# Mutating an antibody Fv against a TNase-like domain-containing protein

The starting design is an antibody Fv that sits against helices and loops of a TNase-like domain-containing protein, mainly through its heavy chain. All structures and outcomes here are computed predictions, not measurements.

Target: MYEYNAKLIRIVDGDTLDAMIDIGFDVWVKKRIRLAGINAPESRTRDLEEKKLGLKAKSRLAEVLDEANNEFRIISHGVGKYGRCLGEIFIGDVSVNSQLLEEGIVRKYK

Starting design: VH: EVQLVESGGGLVQPGGSLRLSCAASGFDIDDGSMHWVRQAPGKGLEWVASIIVGFGKTYYADSVKGRFTISADTSKNTAYLQMNSLRAEDTAVYYCARFYGLKLDYWGQGTLVTVSS VL: DIQMTQSPSSLSASVGDRVTITCRASQRLRNKNALAWYQQKPGKAPKLLIYSASKLASGVPSRFSGSRSGTDFTLTISSLQPEDFATYYCQQYQFSSPWTFGQGTKVEIK

Backbone model:
Amino acid sequence: MYEYNAKLIRIVDGDTLDAMIDIGFDVWVKKRIRLAGINAPESRTRDLEEKKLGLKAKSRLAEVLDEANNEFRIISHGVGKYGRCLGEIFIGDVSVNSQLLEEGIVRKYK
Amino acid sequence: EVQLVESGGGLVQPGGSLRLSCAASGFDIDDGSMHWVRQAPGKGLEWVASIIVGFGKTYYADSVKGRFTISADTSKNTAYLQMNSLRAEDTAVYYCARFYGLKLDYWGQGTLVTVSS
Amino acid sequence: DIQMTQSPSSLSASVGDRVTITCRASQRLRNKNALAWYQQKPGKAPKLLIYSASKLASGVPSRFSGSRSGTDFTLTISSLQPEDFATYYCQQYQFSSPWTFGQGTKVEIK
Repeated sequence: MYEYNAKLIRIVDGDTLDAMIDIGFDVWVKKRIRLAGINAPESRTRDLEEKKLGLKAKSRLAEVLDEANNEFRIISHGVGKYGRCLGEIFIGDVSVNSQLLEEGIVRKYK
Repeated sequence: EVQLVESGGGLVQPGGSLRLSCAASGFDIDDGSMHWVRQAPGKGLEWVASIIVGFGKTYYADSVKGRFTISADTSKNTAYLQMNSLRAEDTAVYYCARFYGLKLDYWGQGTLVTVSS
Repeated sequence: DIQMTQSPSSLSASVGDRVTITCRASQRLRNKNALAWYQQKPGKAPKLLIYSASKLASGVPSRFSGSRSGTDFTLTISSLQPEDFATYYCQQYQFSSPWTFGQGTKVEIK
């Protein structure tokens, strides 16, 4: 199990973001992080209802991370070589995954 | 179309137990979170407990921690509040509410719990 | 824990008056806009008026508004109506922290 400090690059959608991850020894890698256990509506779709909800979730994730100066920790067992990292992200002791689900901005991943 | 219906309130002696139910319809309780808020006669609102049903995470007010347990059964789309070691100060109307889209938008009508000798 | 101090505890006002109710947090909210306002009439469940400090809930008349300045939150009724007789509560809802309500403000029409 690995825990890393990370800094946000960009929000992709309400359950996916790009970040620079500090893997130690002054080495930082860029990874796309998929938030474990939650599923956001797609923000890049032609379905207008889904797009509206997806943009709302994307904006909310951006707000949450902005309040922490876009710095967070990631806990993951599934850090891939250059694929998506599946994980849970934290600001202090607060799980962002849990916060978004509690808010009902995203749904539980089934 | 969203509805929350509380049940299980009643009269109980100090030290007794009750289990409250909150049956939800019109949405999946796996999404968002469910909350219990109480109001003692003539008093203000007091948060009691919360559950993020999808992750099974629970939170409690200090006044009830160790005595009350919030839970949910997703197959019945129902949240519960198990209240043990009841005290006179637990006498209140108990509301369940949904937190969804950053708001407590739907509340039940409440169920009265009276703890008296 | 964050205490919410609401003032005044009660007030009397005439139809058409501008009414202002304030709520002060004992410390800065980590989620700075995690505050809601509710209206409650006797024998009824609370009704959401304002969420996220300033956003109007669905179906709530536009005479209601909310704002934040630092740790001070304000509910304003721009032109009081007879149906606005009620008790009003503020509530903070930060994640991973106990939620707390203000003590309430009773608004009487006179």

Binder residues carry H: (heavy) or L: (light), and target residues have no prefix. Numbering is sequential along each chain.

CDR-H1 reaches from Leu101 and Glu102 to the basic tail containing Arg107, Lys108 and Lys110. CDR-H2 covers Ser98 and Leu101, while CDR-H3 hydrogen-bonds to the Glu103 backbone. The light chain touches Glu67, Gln99 and Glu102. Each variant is built on and compared with the reference, the best design so far.

## 1. H:Ser33Asp + H:Gly101Arg + H:Leu102Trp

H:Ser33 hydrogen-bonds to the Glu102 backbone. H:Gly101 and H:Leu102 bond to the Glu103 backbone, and the leucine lies against Arg60 and Ile105. This variant is predicted to bind far more loosely.

No reliable pose emerges. Aspartate might repel Glu102, but the mutations' effects cannot be separated.

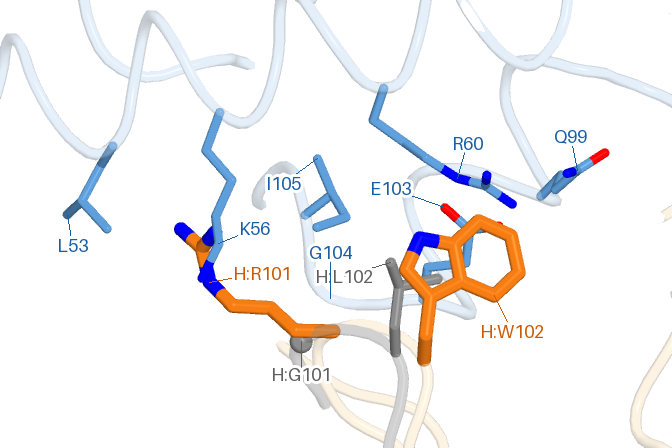
H:Leu102Trp and H:Gly101Arg overlaid on the reference pose near Lys56, Arg60 and Glu103, with old side chains gray, new ones orange and target residues blue. Each close-up shows one of several predicted models, with close polar atoms joined by dashes; only those that persist from model to model count as bonds in the text.

## 2. H:Asp30Gly + H:Gly54Thr + L:Phe95Tyr

H:Asp30 forms a salt bridge with Lys110, the H:Gly54 backbone bonds to Lys108, and L:Phe95 rests on Gln99 and Glu102. Versus the reference, predicted binding is far worse.

The binder's placement is uncertain, so contacts cannot explain the loss.

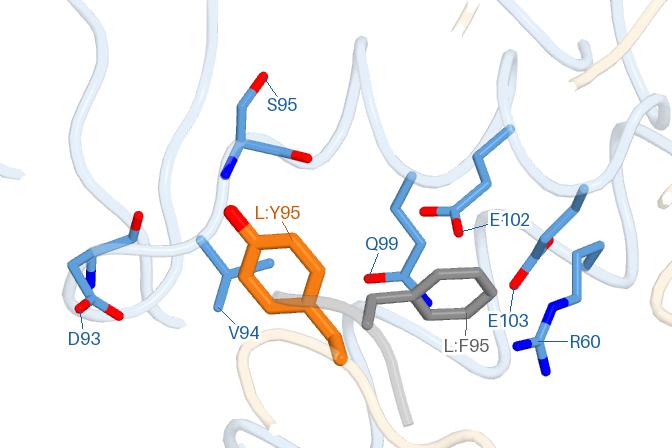
L:Phe95Tyr overlaid on the reference pose near Val94, Gln99 and Glu102.

## 3. H:Asp31Asn + H:Val53Ala + L:Ser96Gly

H:Asp31 touches Arg107 and bonds to the Lys108 backbone. H:Val53 makes no lasting contact, and L:Ser96 grazes Val94. The combination helps predicted binding and becomes the reference.

The new residues make the same contacts as the old, leaving the gain unexplained and unassigned to any single mutation.

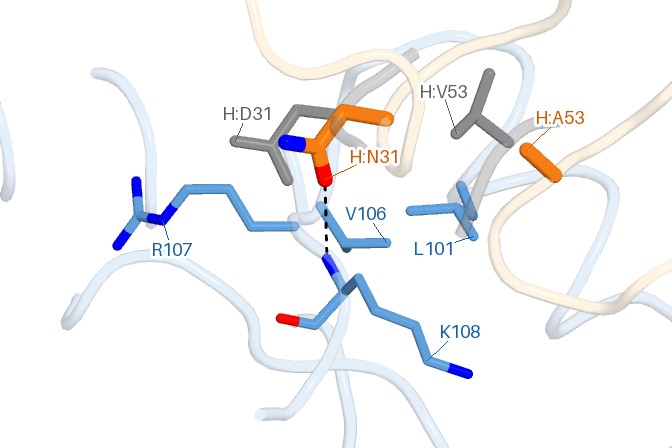
H:Asp31Asn and H:Val53Ala with Leu101, Arg107 and Lys108.

## 4. H:Ser33Pro + H:Gly54Ser + H:Phe55Leu

H:Ser33 bonds to Glu102 and H:Gly54 to Lys108, while H:Phe55 covers Gly37, Ile38, Asn97, Ser98 and Leu101. With these mutations, binding is expected to fall sharply.

Proline and serine touch their partners without those hydrogen bonds, and leucine contacts Ser98, Leu101 and Glu102. H:Lys57 and H:Tyr59 engage Glu102, but CDR-H1 loses bonds to Leu101, Lys108 and Lys110. This broad rearrangement may account for the loss.

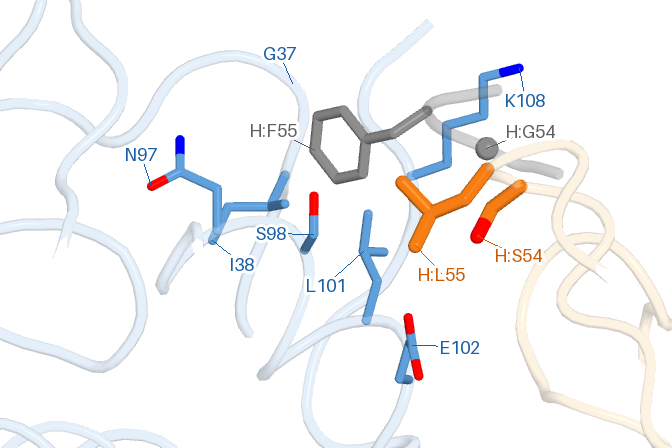
H:Phe55Leu and H:Gly54Ser with Ser98, Leu101, Glu102 and Lys108.

## 5. H:Ser33Gly

H:Ser33, which sits against Glu102 and hydrogen-bonds to it, now changes alone. The variant's modelled grip is far looser.

Glycine hardly reaches Glu102, and the salt bridge from H:Asp28 to Lys110 disappears. A new bond from H:His35 to Glu102 does not compensate. The site probably needs a small side chain to fill space or restrain the loop.

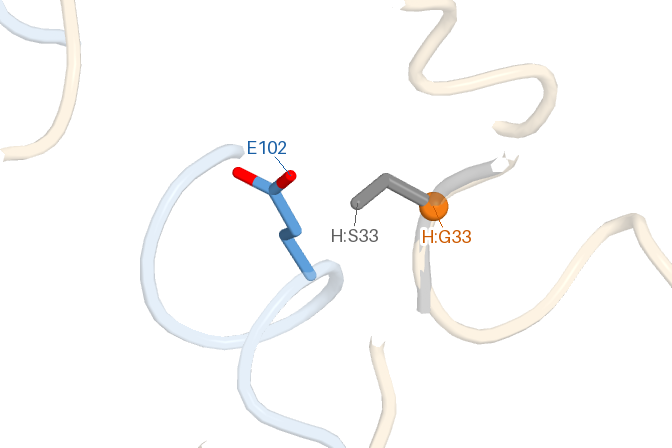
H:Ser33Gly beside Glu102.

## 6. H:Asp28Gln

H:Asp28 pairs with the positive charge of Lys110. The mutation's computed effect on binding is unfavorable.

Glutamine finds no stable partner, while L:Phe95 shifts from Glu103 toward Val94 and Ser98. Losing the charge pair is the likely cost.

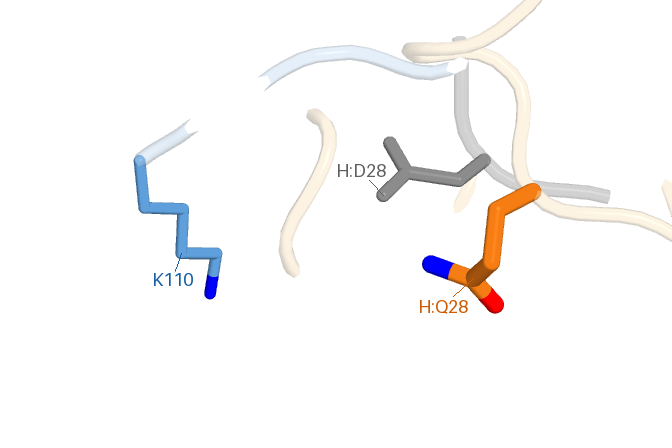
H:Asp28Gln with Lys110.

## 7. H:Phe55Asn

The H:Phe55 ring spans Gly37, Ile38, Asn97, Ser98 and Leu101. The variant is predicted to bind more tightly and becomes the reference.

Asparagine keeps the Leu101 contact and hydrogen-bonds to Ser98. A small amide may suit this partly polar surface better than a hydrophobic group. The gain comes despite losing the same CDR-H1 bonds as variant 4, so those bonds are not indispensable.

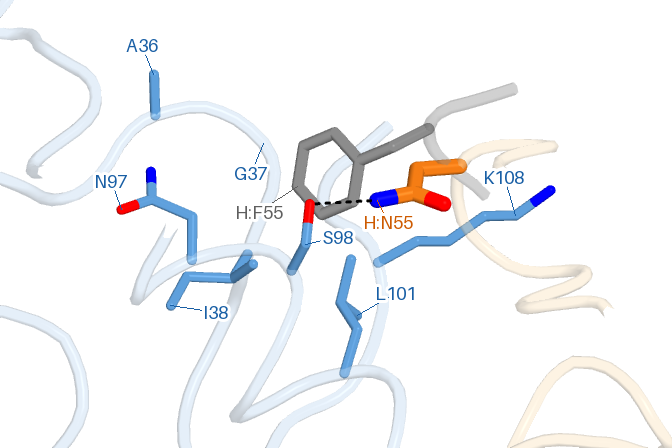
H:Phe55Asn with Ile38, Asn97, Ser98 and Leu101.

## 8. H:Leu102Asn

H:Leu102 lies against Arg60 and Glu103. Compared with the reference, the variant binds far worse in the prediction.

Asparagine loses Arg60 and only brushes Glu103. Charged residues have nonpolar stems, and the short amide probably cannot cover them as leucine does.

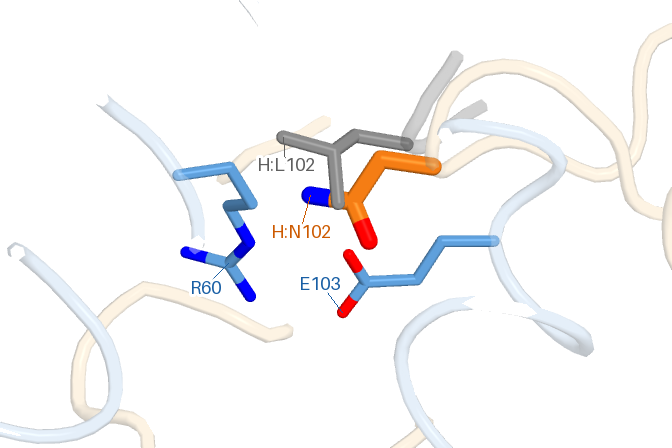
H:Leu102Asn with Arg60 and Glu103.

## 9. H:Gly32Ser

H:Gly32 lightly contacts the stretch from Leu101 to Gly104. The mutation hurts predicted binding.

Serine skims only Leu101 and Glu102. H:Ser33 loses its backbone-to-backbone bond with Glu102, although H:Leu102 regains one with Glu103. Adding a side chain may displace the closely approaching loop.

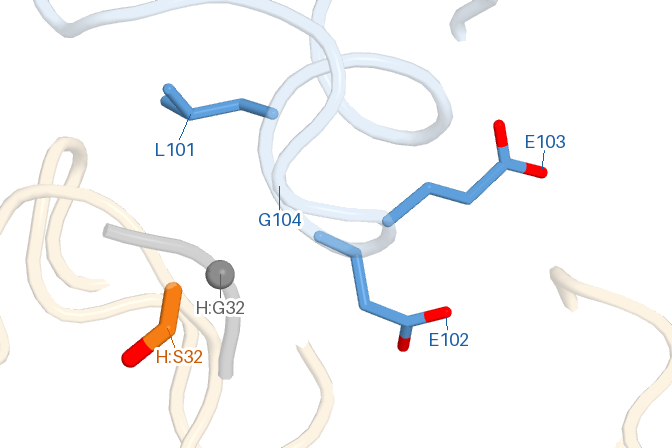
H:Gly32Ser with Leu101, Glu102, Glu103 and Gly104.

## 10. H:Leu102Arg

Arginine replaces the leucine resting on Arg60 and Glu103. Binding is expected to stay about level, and the reference keeps leucine.

Arginine preserves that packing and forms a salt bridge with Glu63, while H:Asp30 pairs with Arg107. Repulsion from nearby Arg60 may offset these additions. Set beside asparagine, the result suggests that side-chain reach and nonpolar surface matter here.

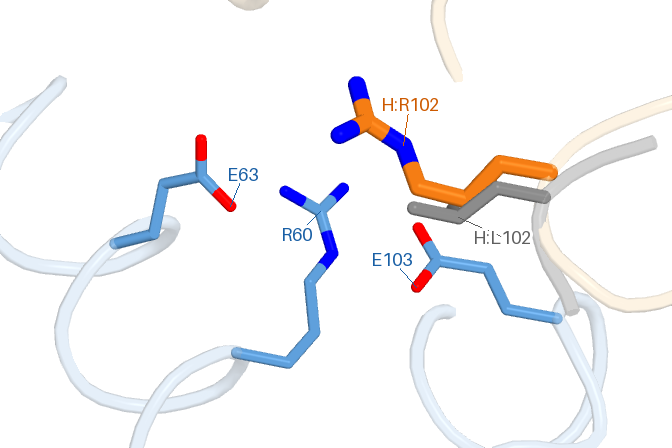
H:Leu102Arg with Arg60, Glu63 and Glu103.

## 11. H:Gly101Glu

H:Gly101 meets Glu103 through a backbone-to-backbone hydrogen bond. The variant's modelled grip is tighter, and it becomes the reference.

Glutamate retains that bond and adds a salt bridge with Lys56, the likely source of the gain. H:Leu102 also recovers its Glu103 backbone bond and Ile105 contact, and the L:Lys32 backbone bonds to Glu67.

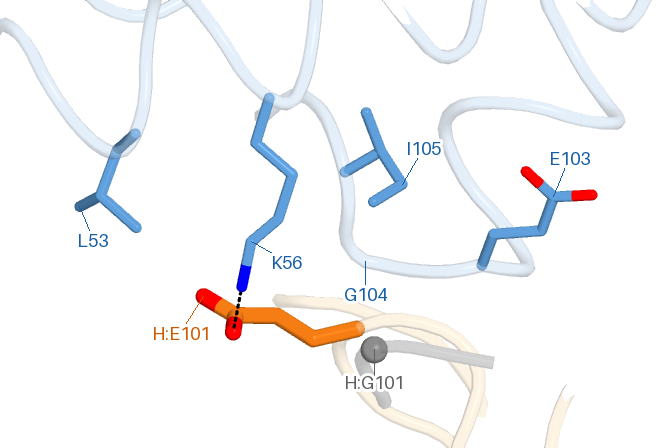
H:Gly101Glu with Lys56, Glu103 and Ile105.

## 12. L:Asn31Leu

L:Asn31 hydrogen-bonds to Glu67. The computed effect is negligible, and the mutation is not kept.

Leucine settles against Gln99, and both it and L:Lys32 lack bonds to Glu67. Either those bonds contribute little or the new packing replaces them.

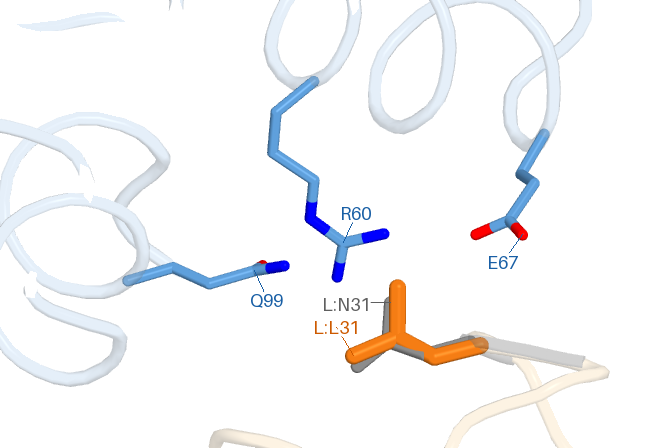
L:Asn31Leu with Arg60, Glu67 and Gln99.

## 13. H:Asn31Asp

H:Asn31, which rests on Arg107, reverts to its starting identity. The variant is predicted to bind much like the reference, which stays unchanged.

Aspartate adds a salt bridge with Arg107, while L:Lys32 loses its Glu67 bond. The cost of removing water from the charges may cancel the benefit of pairing them.

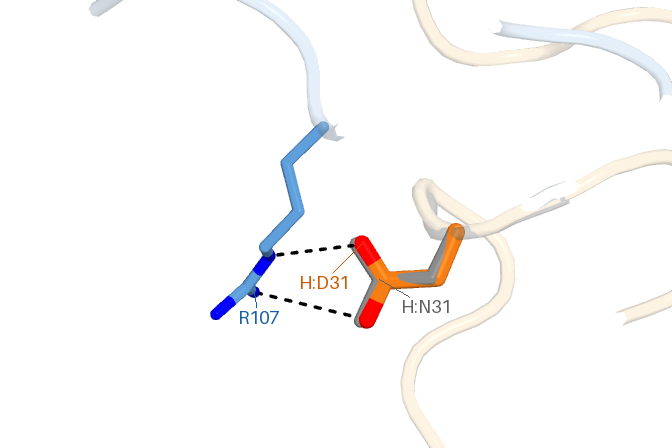
H:Asn31Asp beside Arg107.

## 14. H:Ser33Ala + H:Glu101Asn + L:Asn31Arg

H:Ser33 bonds to the Glu102 backbone, H:Glu101 to Lys56 and the Glu103 backbone, and L:Asn31 to Glu67. Versus the reference, predicted binding is about equal, and none of these mutations is retained.

Alanine only grazes Glu102. H:Asn101 hydrogen-bonds to Lys56 and keeps the backbone bond, while L:Arg31 forms salt bridges with Glu102 and Glu103 but approaches Arg60. H:Asn31 gains a bond to Arg107, and the H:Leu102 and L:Lys32 contacts gained in variant 11 disappear. Gains and losses may balance, so alanine alone is not shown to be harmless.

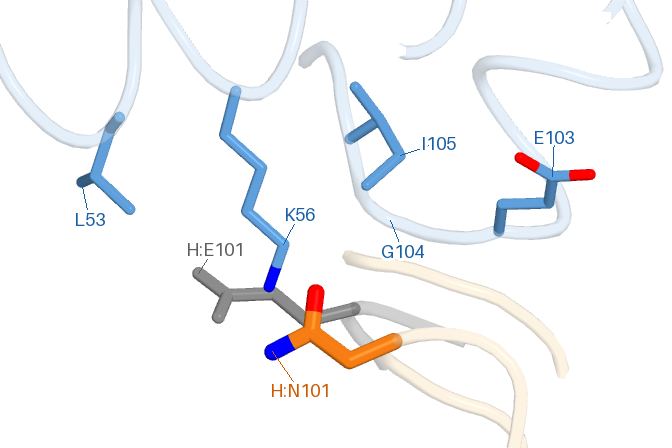
H:Glu101Asn with Lys56, Glu103 and Ile105.

## 15. H:Phe99His

H:Phe99 lies against Glu102 and Glu103. The mutation helps predicted binding and is carried forward.

Histidine keeps that packing and hydrogen-bonds to the side chain and backbone of Glu102. H:Ser33 and H:His35 also gain bonds to this glutamate, although H:Ser33 loses its backbone-to-backbone bond and L:Asn31 releases Glu67. A polar ring probably satisfies the carboxylate better than phenylalanine can.

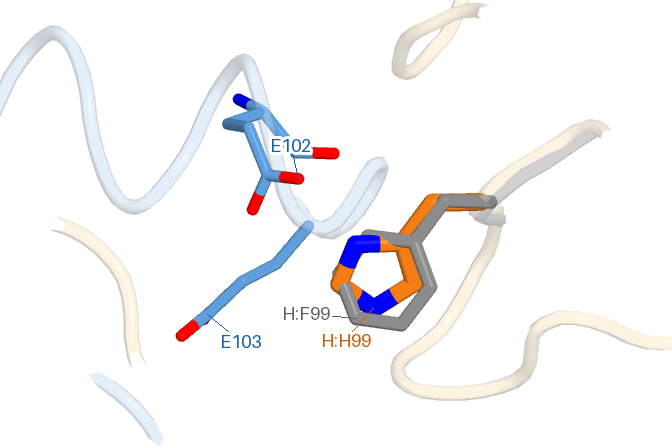
H:Phe99His with Glu102 and Glu103.

## 16. H:Ser33Arg

H:Ser33 now bonds to both the side chain and backbone of Glu102. With arginine, binding is expected to drop steeply, so serine stays.

No dependable pose is found. Despite its complementary charge, arginine is probably too large for this site.

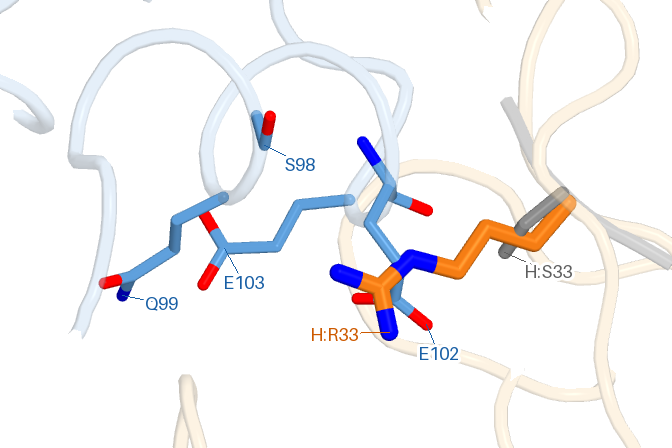
H:Ser33Arg overlaid on the reference pose near Ser98, Gln99, Glu102 and Glu103.

## The final design and the target's preferences

Variant 15 is the best overall, with far better predicted binding than the start. It carries H:Asp31Asn + H:Val53Ala + H:Phe55Asn + H:Phe99His + H:Gly101Glu + L:Ser96Gly, and its interface is modelled with confidence.

Final design: VH: EVQLVESGGGLVQPGGSLRLSCAASGFDIDNGSMHWVRQAPGKGLEWVASIIAGNGKTYYADSVKGRFTISADTSKNTAYLQMNSLRAEDTAVYYCARHYELKLDYWGQGTLVTVSS VL: DIQMTQSPSSLSASVGDRVTITCRASQRLRNKNALAWYQQKPGKAPKLLIYSASKLASGVPSRFSGSRSGTDFTLTISSLQPEDFATYYCQQYQFGSPWTFGQGTKVEIK

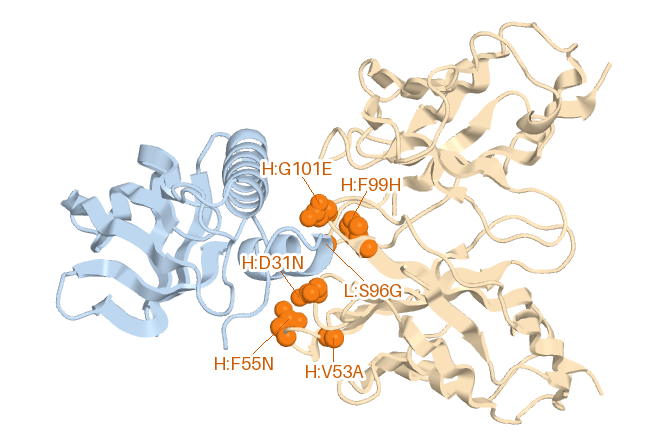
The final complex, with the target pale blue, the binder pale orange and side chains that differ from the start as orange spheres.

The predictions favor a binder that surrounds Glu102 with hydrogen-bonding side chains, here H:Ser33, H:His35 and H:His99. They also favor a small amide at H:55 for Ser98, glutamate at H:101 for Lys56, and enough aliphatic surface at H:102 to cover Arg60 and Glu103. Packing by H:Ile52, H:Tyr100 and L:Phe95 and the salt bridge from H:Lys57 to Glu88 support this interface, though none is tested alone. Position 31 of either chain is more tolerant.

The predictions disfavor glycine or arginine at H:33, serine in place of H:Gly32, and a short polar residue at H:102. Aspartate and proline at H:33 are suspect, but appear only in combinations. Neutralizing H:Asp28 is costly while it pairs with Lys110, yet an added salt bridge does not always improve predicted binding.